How does an antibody grip a surface where charged and polar side chains surround small patches of hydrocarbon and exposed backbone? Covering a polar group strips away its water, so the binder must offer a partner in return while still fitting the shape beneath. That is the problem posed by the bacterial very short patch repair endonuclease.

Target sequence: MDIFTPEKRREVMQAIRGKDTTIEMMLRKKLWEKGYRYRKNYNKIVGKPDIVFPKYKIAIFCDSTFWHGYNWEEKKKRIGTNREYWIRKIEGNIERDKRINQELIAGGWIVLRFWETDIKKNLDDCIAKIEEAIQQRKSQINDG

Starting antibody Fv: VH: QVQLQESGPGLVKPSQTLSLTCSFSGFSLSTPTSYMGWIRQPSGKGLEWLAYISSGDFTAYNPSLKSRLTISKDTSKNQVSLKITSVTAADTAVYFCARVTSKGETYWGQGTLVTVSS VL: DIQMTQSTSSLSASVGDRVTITCRASQRIDFQLAWYQQKPGKAVKLLIYYASTLHSGVPSRFSGSGSGTDYTLTISSLQQEDFATYFCQQWLILLFTFGQGTKLEIK

Here is the predicted structure of the unmutated complex.
């Protein structure tokens, strides 16, 4: 159901211009335009997902390639300055992501993770994966 | 410690409703991040997920069987139940209940054989 | 839906052998995969979840690896009690579909 007031919709649309926020908003804006109604800041589950569909138990993360370890084994080899700090930081994030995914899956959530580069270059594909998850969940639930 | 036990009729005639109950102990189905489900395995064949129910009453069903399945829970009795309507010989299988913990661990019952035969 | 394929339906091996069992998903599942062991007439046992995390109480000779769509269960030195059927299962999207199983038999 639509849980956003008109005021909240305006606030979401106004948050377009940030760096990582901008990538996240590309996805949100497209979903909104297609008629999907989601939550952000959904505090009932772990991990602070960027987009949540509570009815369908779908949690969506927009992952920074820097912070979440895109191509990490290659990048790890090339770290020079503050090497131990950055390896510990990035590998800690990777392990936290793994734990969060497991907890959400154990709760019956579909977890979708999109790299920021995929959102930039392949937005329609990201949307299609979300739409597929919604349709699959619709086929599995009783609407009552 | 954690125990799950399926109970069912053993033998069911075609067109009848199959009712299964999973009684559990050693945990509570009270956290919003845990769930239980039903899986079946026909003799010599693979595993087929049937239905899922969470502590928050979210339910999901195998789409090919959804019109015949109902999962429910009774938290006061520590039970989860599955009904399958209009059974045929194709529903003959070992039926397992399973629990998924918030850590992603799964615990399975021993299974109960249900034969559909006239 | 996500189809899980175990290309080998049965494998023969001897005690002490290193055994690998493979599993392929029809789409990217990014580590959201579990491995199970089943012996005839016994409860299904979880071995590995999230592709490589060993479940509590599982012997260290079991390991999991892989990424994207391709995953492997390895038993480094096969023991008599390891002769069983092994299933993979995807954990990305409910239906949590299973592979058809790989039966590990005594040579």

Every structure and binding outcome here is a computed prediction, with nothing measured. Numbering runs sequentially along each chain. Binder residues carry VH or VL, and all others belong to the target.

## Design 1

What is your estimate: do VH T33N, VH G56D and VL W91R improve, impair or maintain binding? They likely improve it. The start has no reliable docking arrangement, but now VH Asp56 forms a salt bridge with Lys57, VH Asn33 rests against Glu103, and VL Arg91 grazes Ile105. The charge pair plausibly helps orient the binder, though no mutation is tested alone. This becomes the current lead.

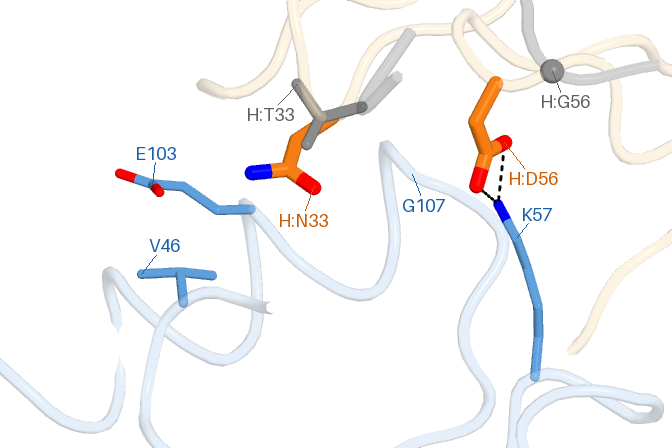
VH T33N and VH G56D near target Lys57 and Glu103, with old side chains gray, new ones orange and target residues blue. The close-ups each come from a single predicted structure, whose polar contacts are dashed; only those that persist from model to model count as bonds in the text.

## Design 2

Would VH F58Q and VH Y61H compromise the binder's hold? Yes, probably severely. In the lead, VH Phe58 lies against Lys57, Arg137 and Ile141, while VH Tyr61 contacts Asn142 and makes a backbone hydrogen bond with Gln140. With smaller, more polar replacements, no dependable complex emerges, perhaps because the broad ring surfaces are gone.

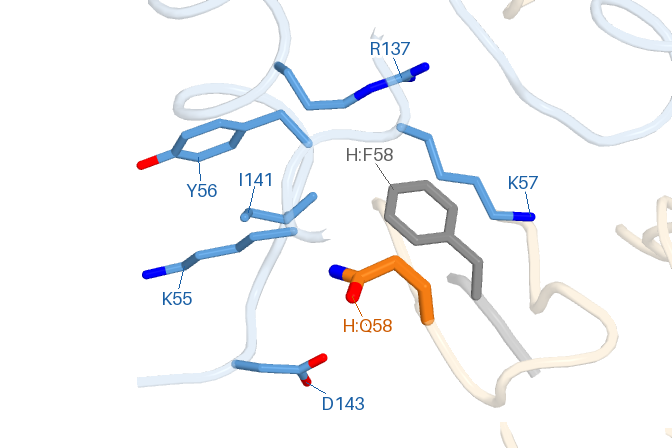
VH F58Q, overlaid on the earlier pose, beside target Lys57, Arg137 and Ile141.

## Design 3

Is binding preserved, improved or reduced after VH Y35V and VH D56W? Greatly reduced, by prediction. The mutations remove a ring touching Ala106 and the charge paired with Lys57, and the binder finds no convincing placement. Either change could be responsible.

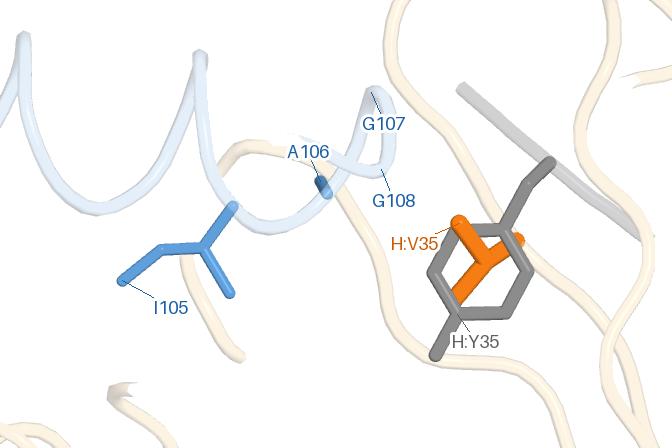
VH Y35V near target Ile105 through Gly108.

## Design 4

Is binding impaired by VH Y35F and VL L94P? No, it is predicted to be enhanced. VH Phe35 keeps the Ala106 contact, adds a backbone hydrogen bond to it and reaches Gly108. VL Pro94 retains a backbone bond to Gln140 and gains Ile110; its ring may also stiffen the loop. Both mutations pass into the new lead.

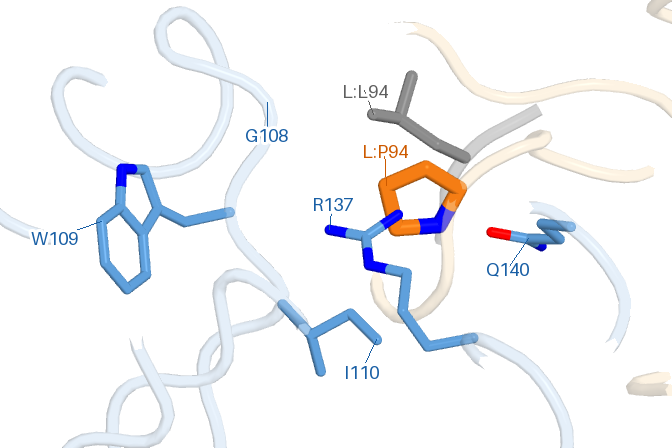
VL L94P beside target Ile110 and Gln140.

## Design 5

Gain, loss or no change from VH D56K, VH F58R and VL I93M? A predicted loss. VH Lys56 gives up the salt bridge, VH Arg58 contacts Gln140 instead of the phenylalanine's partners, and VL Met93 leaves Ile110 as the binder shifts. Positive charges are probably unwelcome near Lys57 and Arg137.

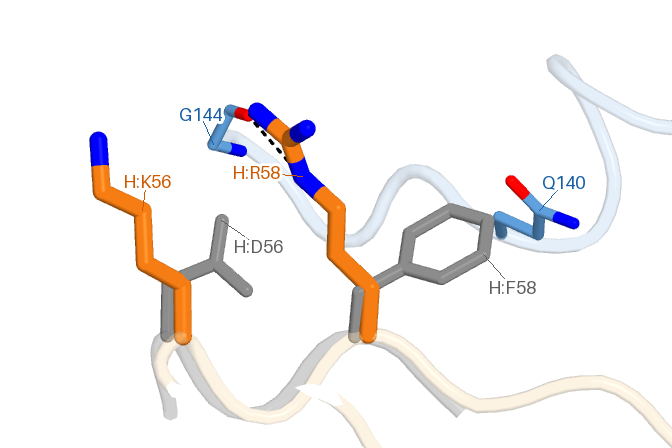
VH F58R and VH D56K with target Gln140 and Gly144, the old binder overlaid on the new pose.

## Design 6

Do you expect VH F35G and VL I93R to improve, impair or maintain binding? Improvement is likely. VH Gly35 only brushes Ala106, but VH Tyr52 now settles against that residue and bonds to its backbone, giving up bonds to Gly108 and Arg137. Removing one ring may make room for another. VL Arg93 keeps the Ile110 contact and adds a hydrogen bond to Gln136, as suits a hydrocarbon stem with a polar tip. The current lead takes both mutations.

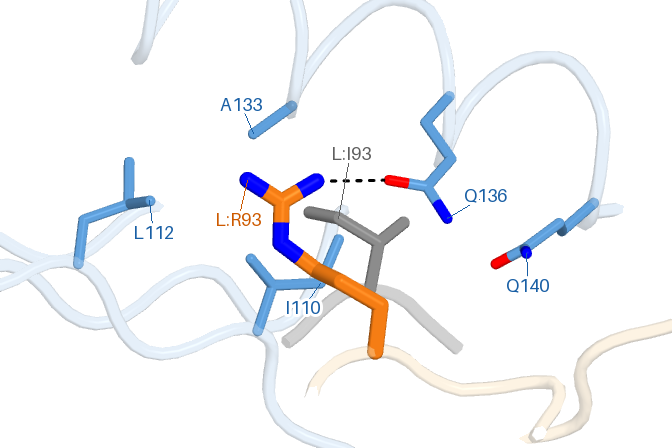
VL I93R beside target Ile110 and Gln136.

## Design 7

Would VH T59N, VL Y50E and VL F96V loosen the hold? Yes, they likely would. VL Val96 loses the phenylalanine's contact with Ile105, presumably for lack of reach. VL Glu50 exchanges Lys98 packing for a hydrogen bond to Gln102, while VH Asn59 stays peripheral.

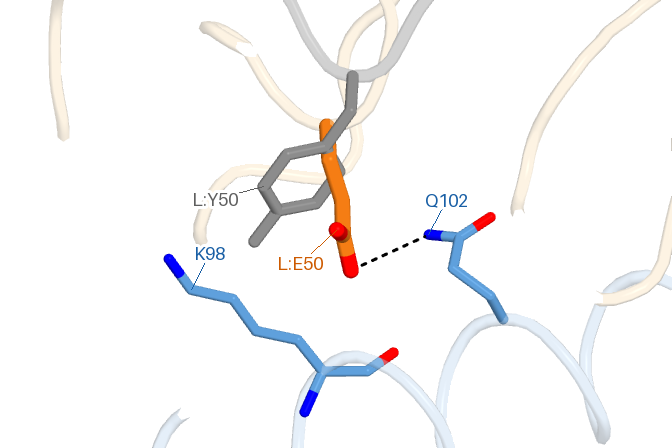
VL Y50E near target Lys98 and Gln102.

## Design 8

Following VH Y61S and VL R93W, is binding preserved, improved or reduced? Reduced, in the model. VH Ser61 keeps its backbone bond to Gln140 but loses Asn142. VL Trp93 covers Ile110, Ala133 and Gln136 without the arginine's hydrogen bond. The extra packing apparently fails to repay these losses.

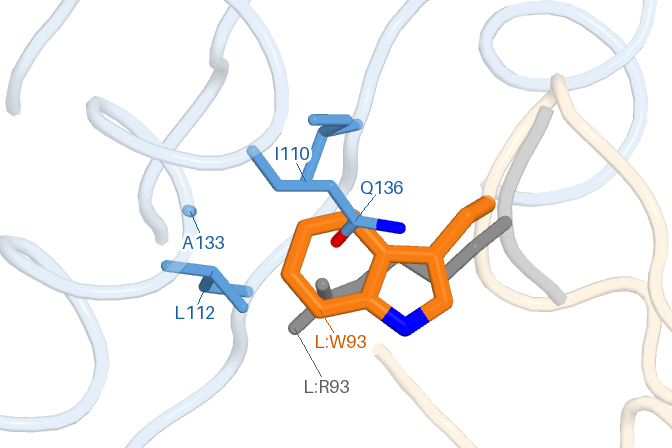
VL R93W beside target Ile110, Ala133 and Gln136.

## Design 9

Is binding impaired by VH D56M, VH V100I and VH S102V? Yes, the predicted impairment is large. VH Ile100 still meets Ala106 and VH Val102 leans on Glu103, but neutral VH Met56 cannot form the salt bridge. VH Ser54 also loses its bond to Lys57, making that lysine's lost partners a plausible cause.

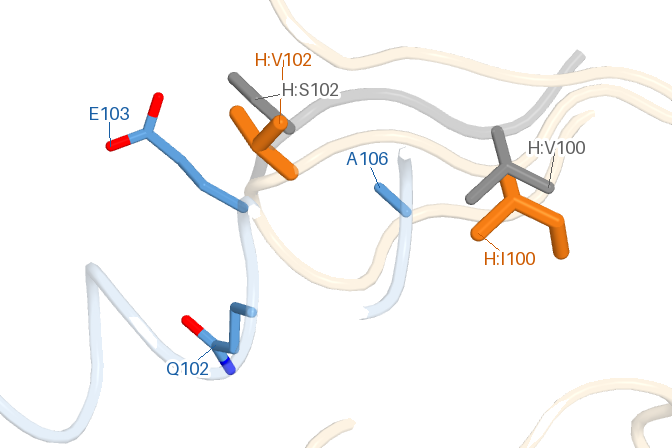
VH S102V and VH V100I near target Gln102, Glu103 and Ala106.

## Design 10

Gain, loss or no change from VH S34T and VL Q32M? Essentially no predicted change. VH Thr34 skims Ala106 and Gly107, as serine does. VL Met32 replaces a hydrogen bond to Gln102 with packing, suggesting that this bond is dispensable. The current lead remains design 6.

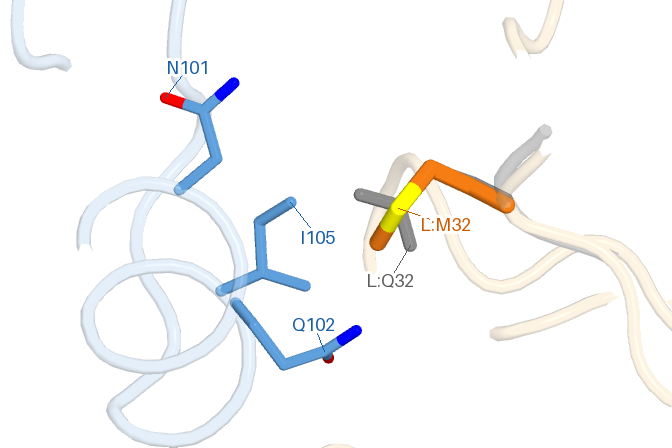
VL Q32M beside target Gln102 and Ile105.

## Design 11

Will VH S54D and VL P94A improve, impair or maintain binding? They likely impair it greatly. VH Asp54 forms a salt bridge with Lys57, but VH Asp56 loses its own, so the added acid merely takes over a partner. VL Ala94 loses the backbone bonds to Gln136 and Gln140, perhaps because proline helps shape that loop.

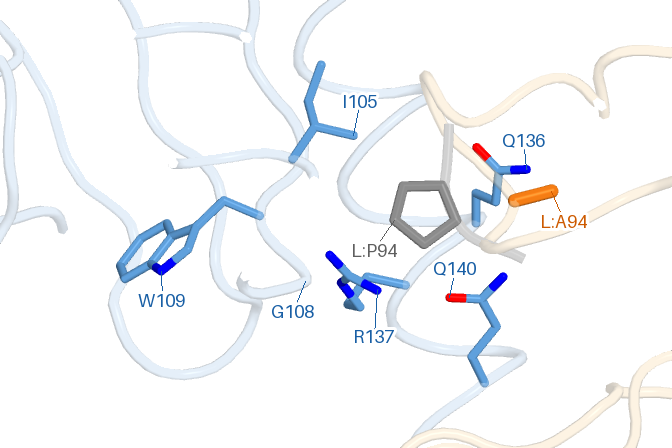
VL P94A near target Gln136 and Gln140.

## Design 12

Would VH G35V, VL Y50Q and VL P94I compromise the hold? Yes, likely by a wide margin. VH Val35 bonds to the Ala106 backbone while VH Tyr52 loses its grip there. VL Gln50 gives up Lys98, and VL Ile94 keeps the bond to Gln140 but not Gln136. The damage cannot be assigned to one mutation.

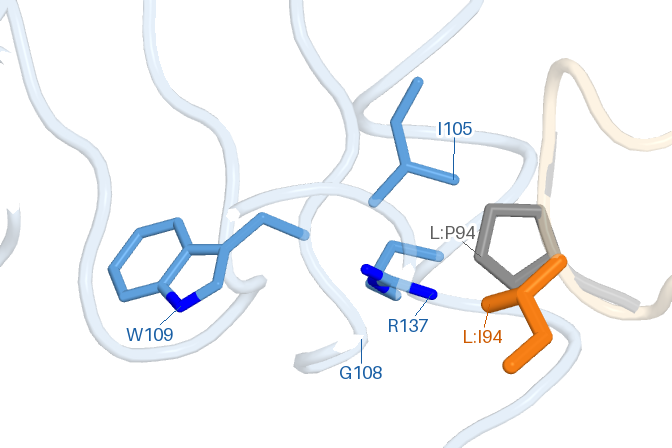
VL P94I near target Ile105, Trp109 and Arg137.

## Design 13

Is binding preserved, improved or reduced with VH F58D and VL L95S? Sharply reduced, the model predicts, with no credible complex. VL Leu95 only grazes Gln140 in the lead, whereas VH Phe58 nestles among Tyr56, Lys57, Arg137 and Ile141. Losing the ring is the likelier cause: lysine and arginine offer long hydrocarbon stems as well as charges.

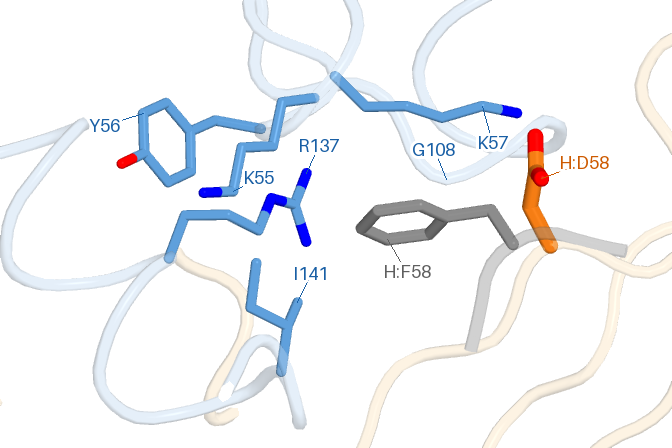
VH F58D, overlaid on the earlier pose, among target Tyr56, Lys57, Arg137 and Ile141.

## Design 14

Do VH T101N and VL L95P impair binding? Yes, heavily, by prediction. Both positions remain marginal, near Ala106 and Gln140 respectively. Elsewhere, VH Phe58 loses Tyr56 and VH Lys103 loses its bond to Gln102, but other contacts form. The contacts do not readily explain so large a drop; a second consecutive proline might strain the VL loop.

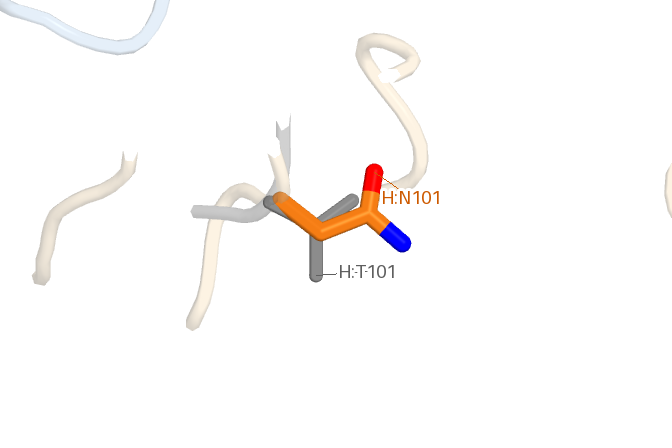
VH T101N, with no target residue close enough to draw.

## Design 15

Gain, loss or no change from VH F58D and VL Y50Q? A large predicted loss. The ring beside Lys57 and Arg137 disappears, as does the ring against Lys98, and docking becomes unreliable. Aspartate again seems a poor substitute for phenylalanine despite its positive neighbors, although it never comes alone.

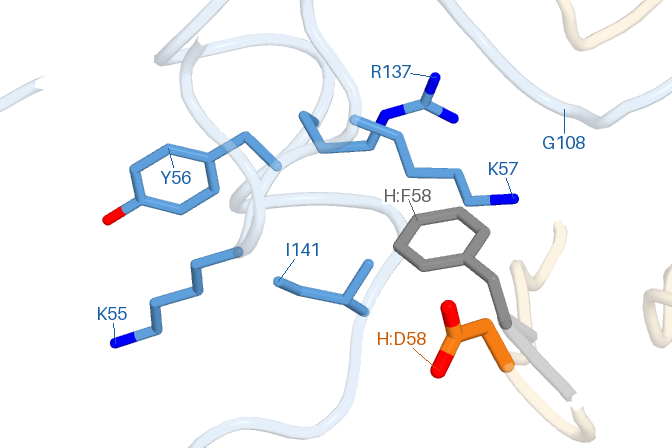
VH F58D, superimposed on the earlier pose, near target Lys57 and Arg137.

## Design 16

How would you judge VH S34T and VH D56Y: do they improve, impair or maintain binding? They likely impair it. VH Tyr56 trades the salt bridge for contact with Gly107, and VH Ser54 redirects its bond from Lys57 to the Gly107 backbone. VH Thr34 stays peripheral and is tolerated in design 10, which points to the lost aspartate.

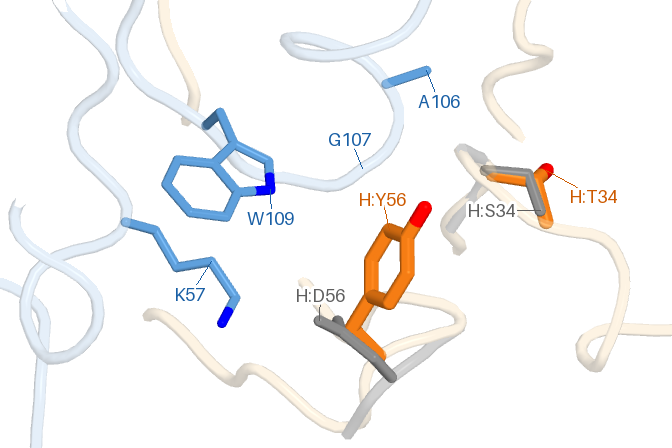
VH D56Y and VH S34T near target Lys57, Ala106 and Gly107.

## What the target asks of a binder

Design 6 is the overall best, with far better predicted binding than the start. It carries VH T33N, Y35G and G56D, together with VL W91R, I93R and L94P.

Final sequence: VH: QVQLQESGPGLVKPSQTLSLTCSFSGFSLSTPNSGMGWIRQPSGKGLEWLAYISSDDFTAYNPSLKSRLTISKDTSKNQVSLKITSVTAADTAVYFCARVTSKGETYWGQGTLVTVSS VL: DIQMTQSTSSLSASVGDRVTITCRASQRIDFQLAWYQQKPGKAVKLLIYYASTLHSGVPSRFSGSGSGTDYTLTISSLQQEDFATYFCQQRLRPLFTFGQGTKLEIK

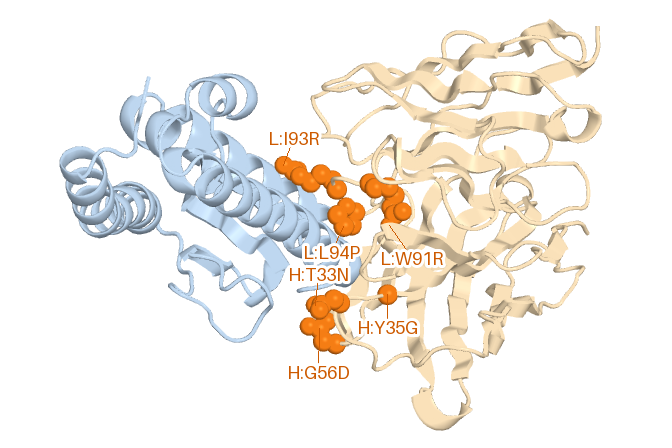
The final complex, with the target pale blue, the binder pale orange and side chains that differ from the start as orange spheres.

The predictions favor meeting Lys57 with both charge and shape: VH Asp56 for the salt bridge, neutral VH Ser54 for a hydrogen bond, and aromatic VH Phe58 against it and Tyr56, Arg137 and Ile141. At Ala106, they favor VH Tyr52 accompanied by tiny VH Gly35. VH Tyr61 and framework VH Lys66 extend the interface along the target backbone around Gln140.

In VL, the favored combination is long, polar-tipped VL Arg93 at Ile110 and Gln136, rigid VL Pro94 beside it, and the rings of VL Phe96 and VL Tyr50 against Ile105 and Lys98.

Because the mutations come in groups, these preferences remain inferences. The models argue against replacing VH Asp56 with a neutral or positive residue, crowding it with a second acid, exchanging the contact rings for smaller or polar side chains, or giving up VL Pro94.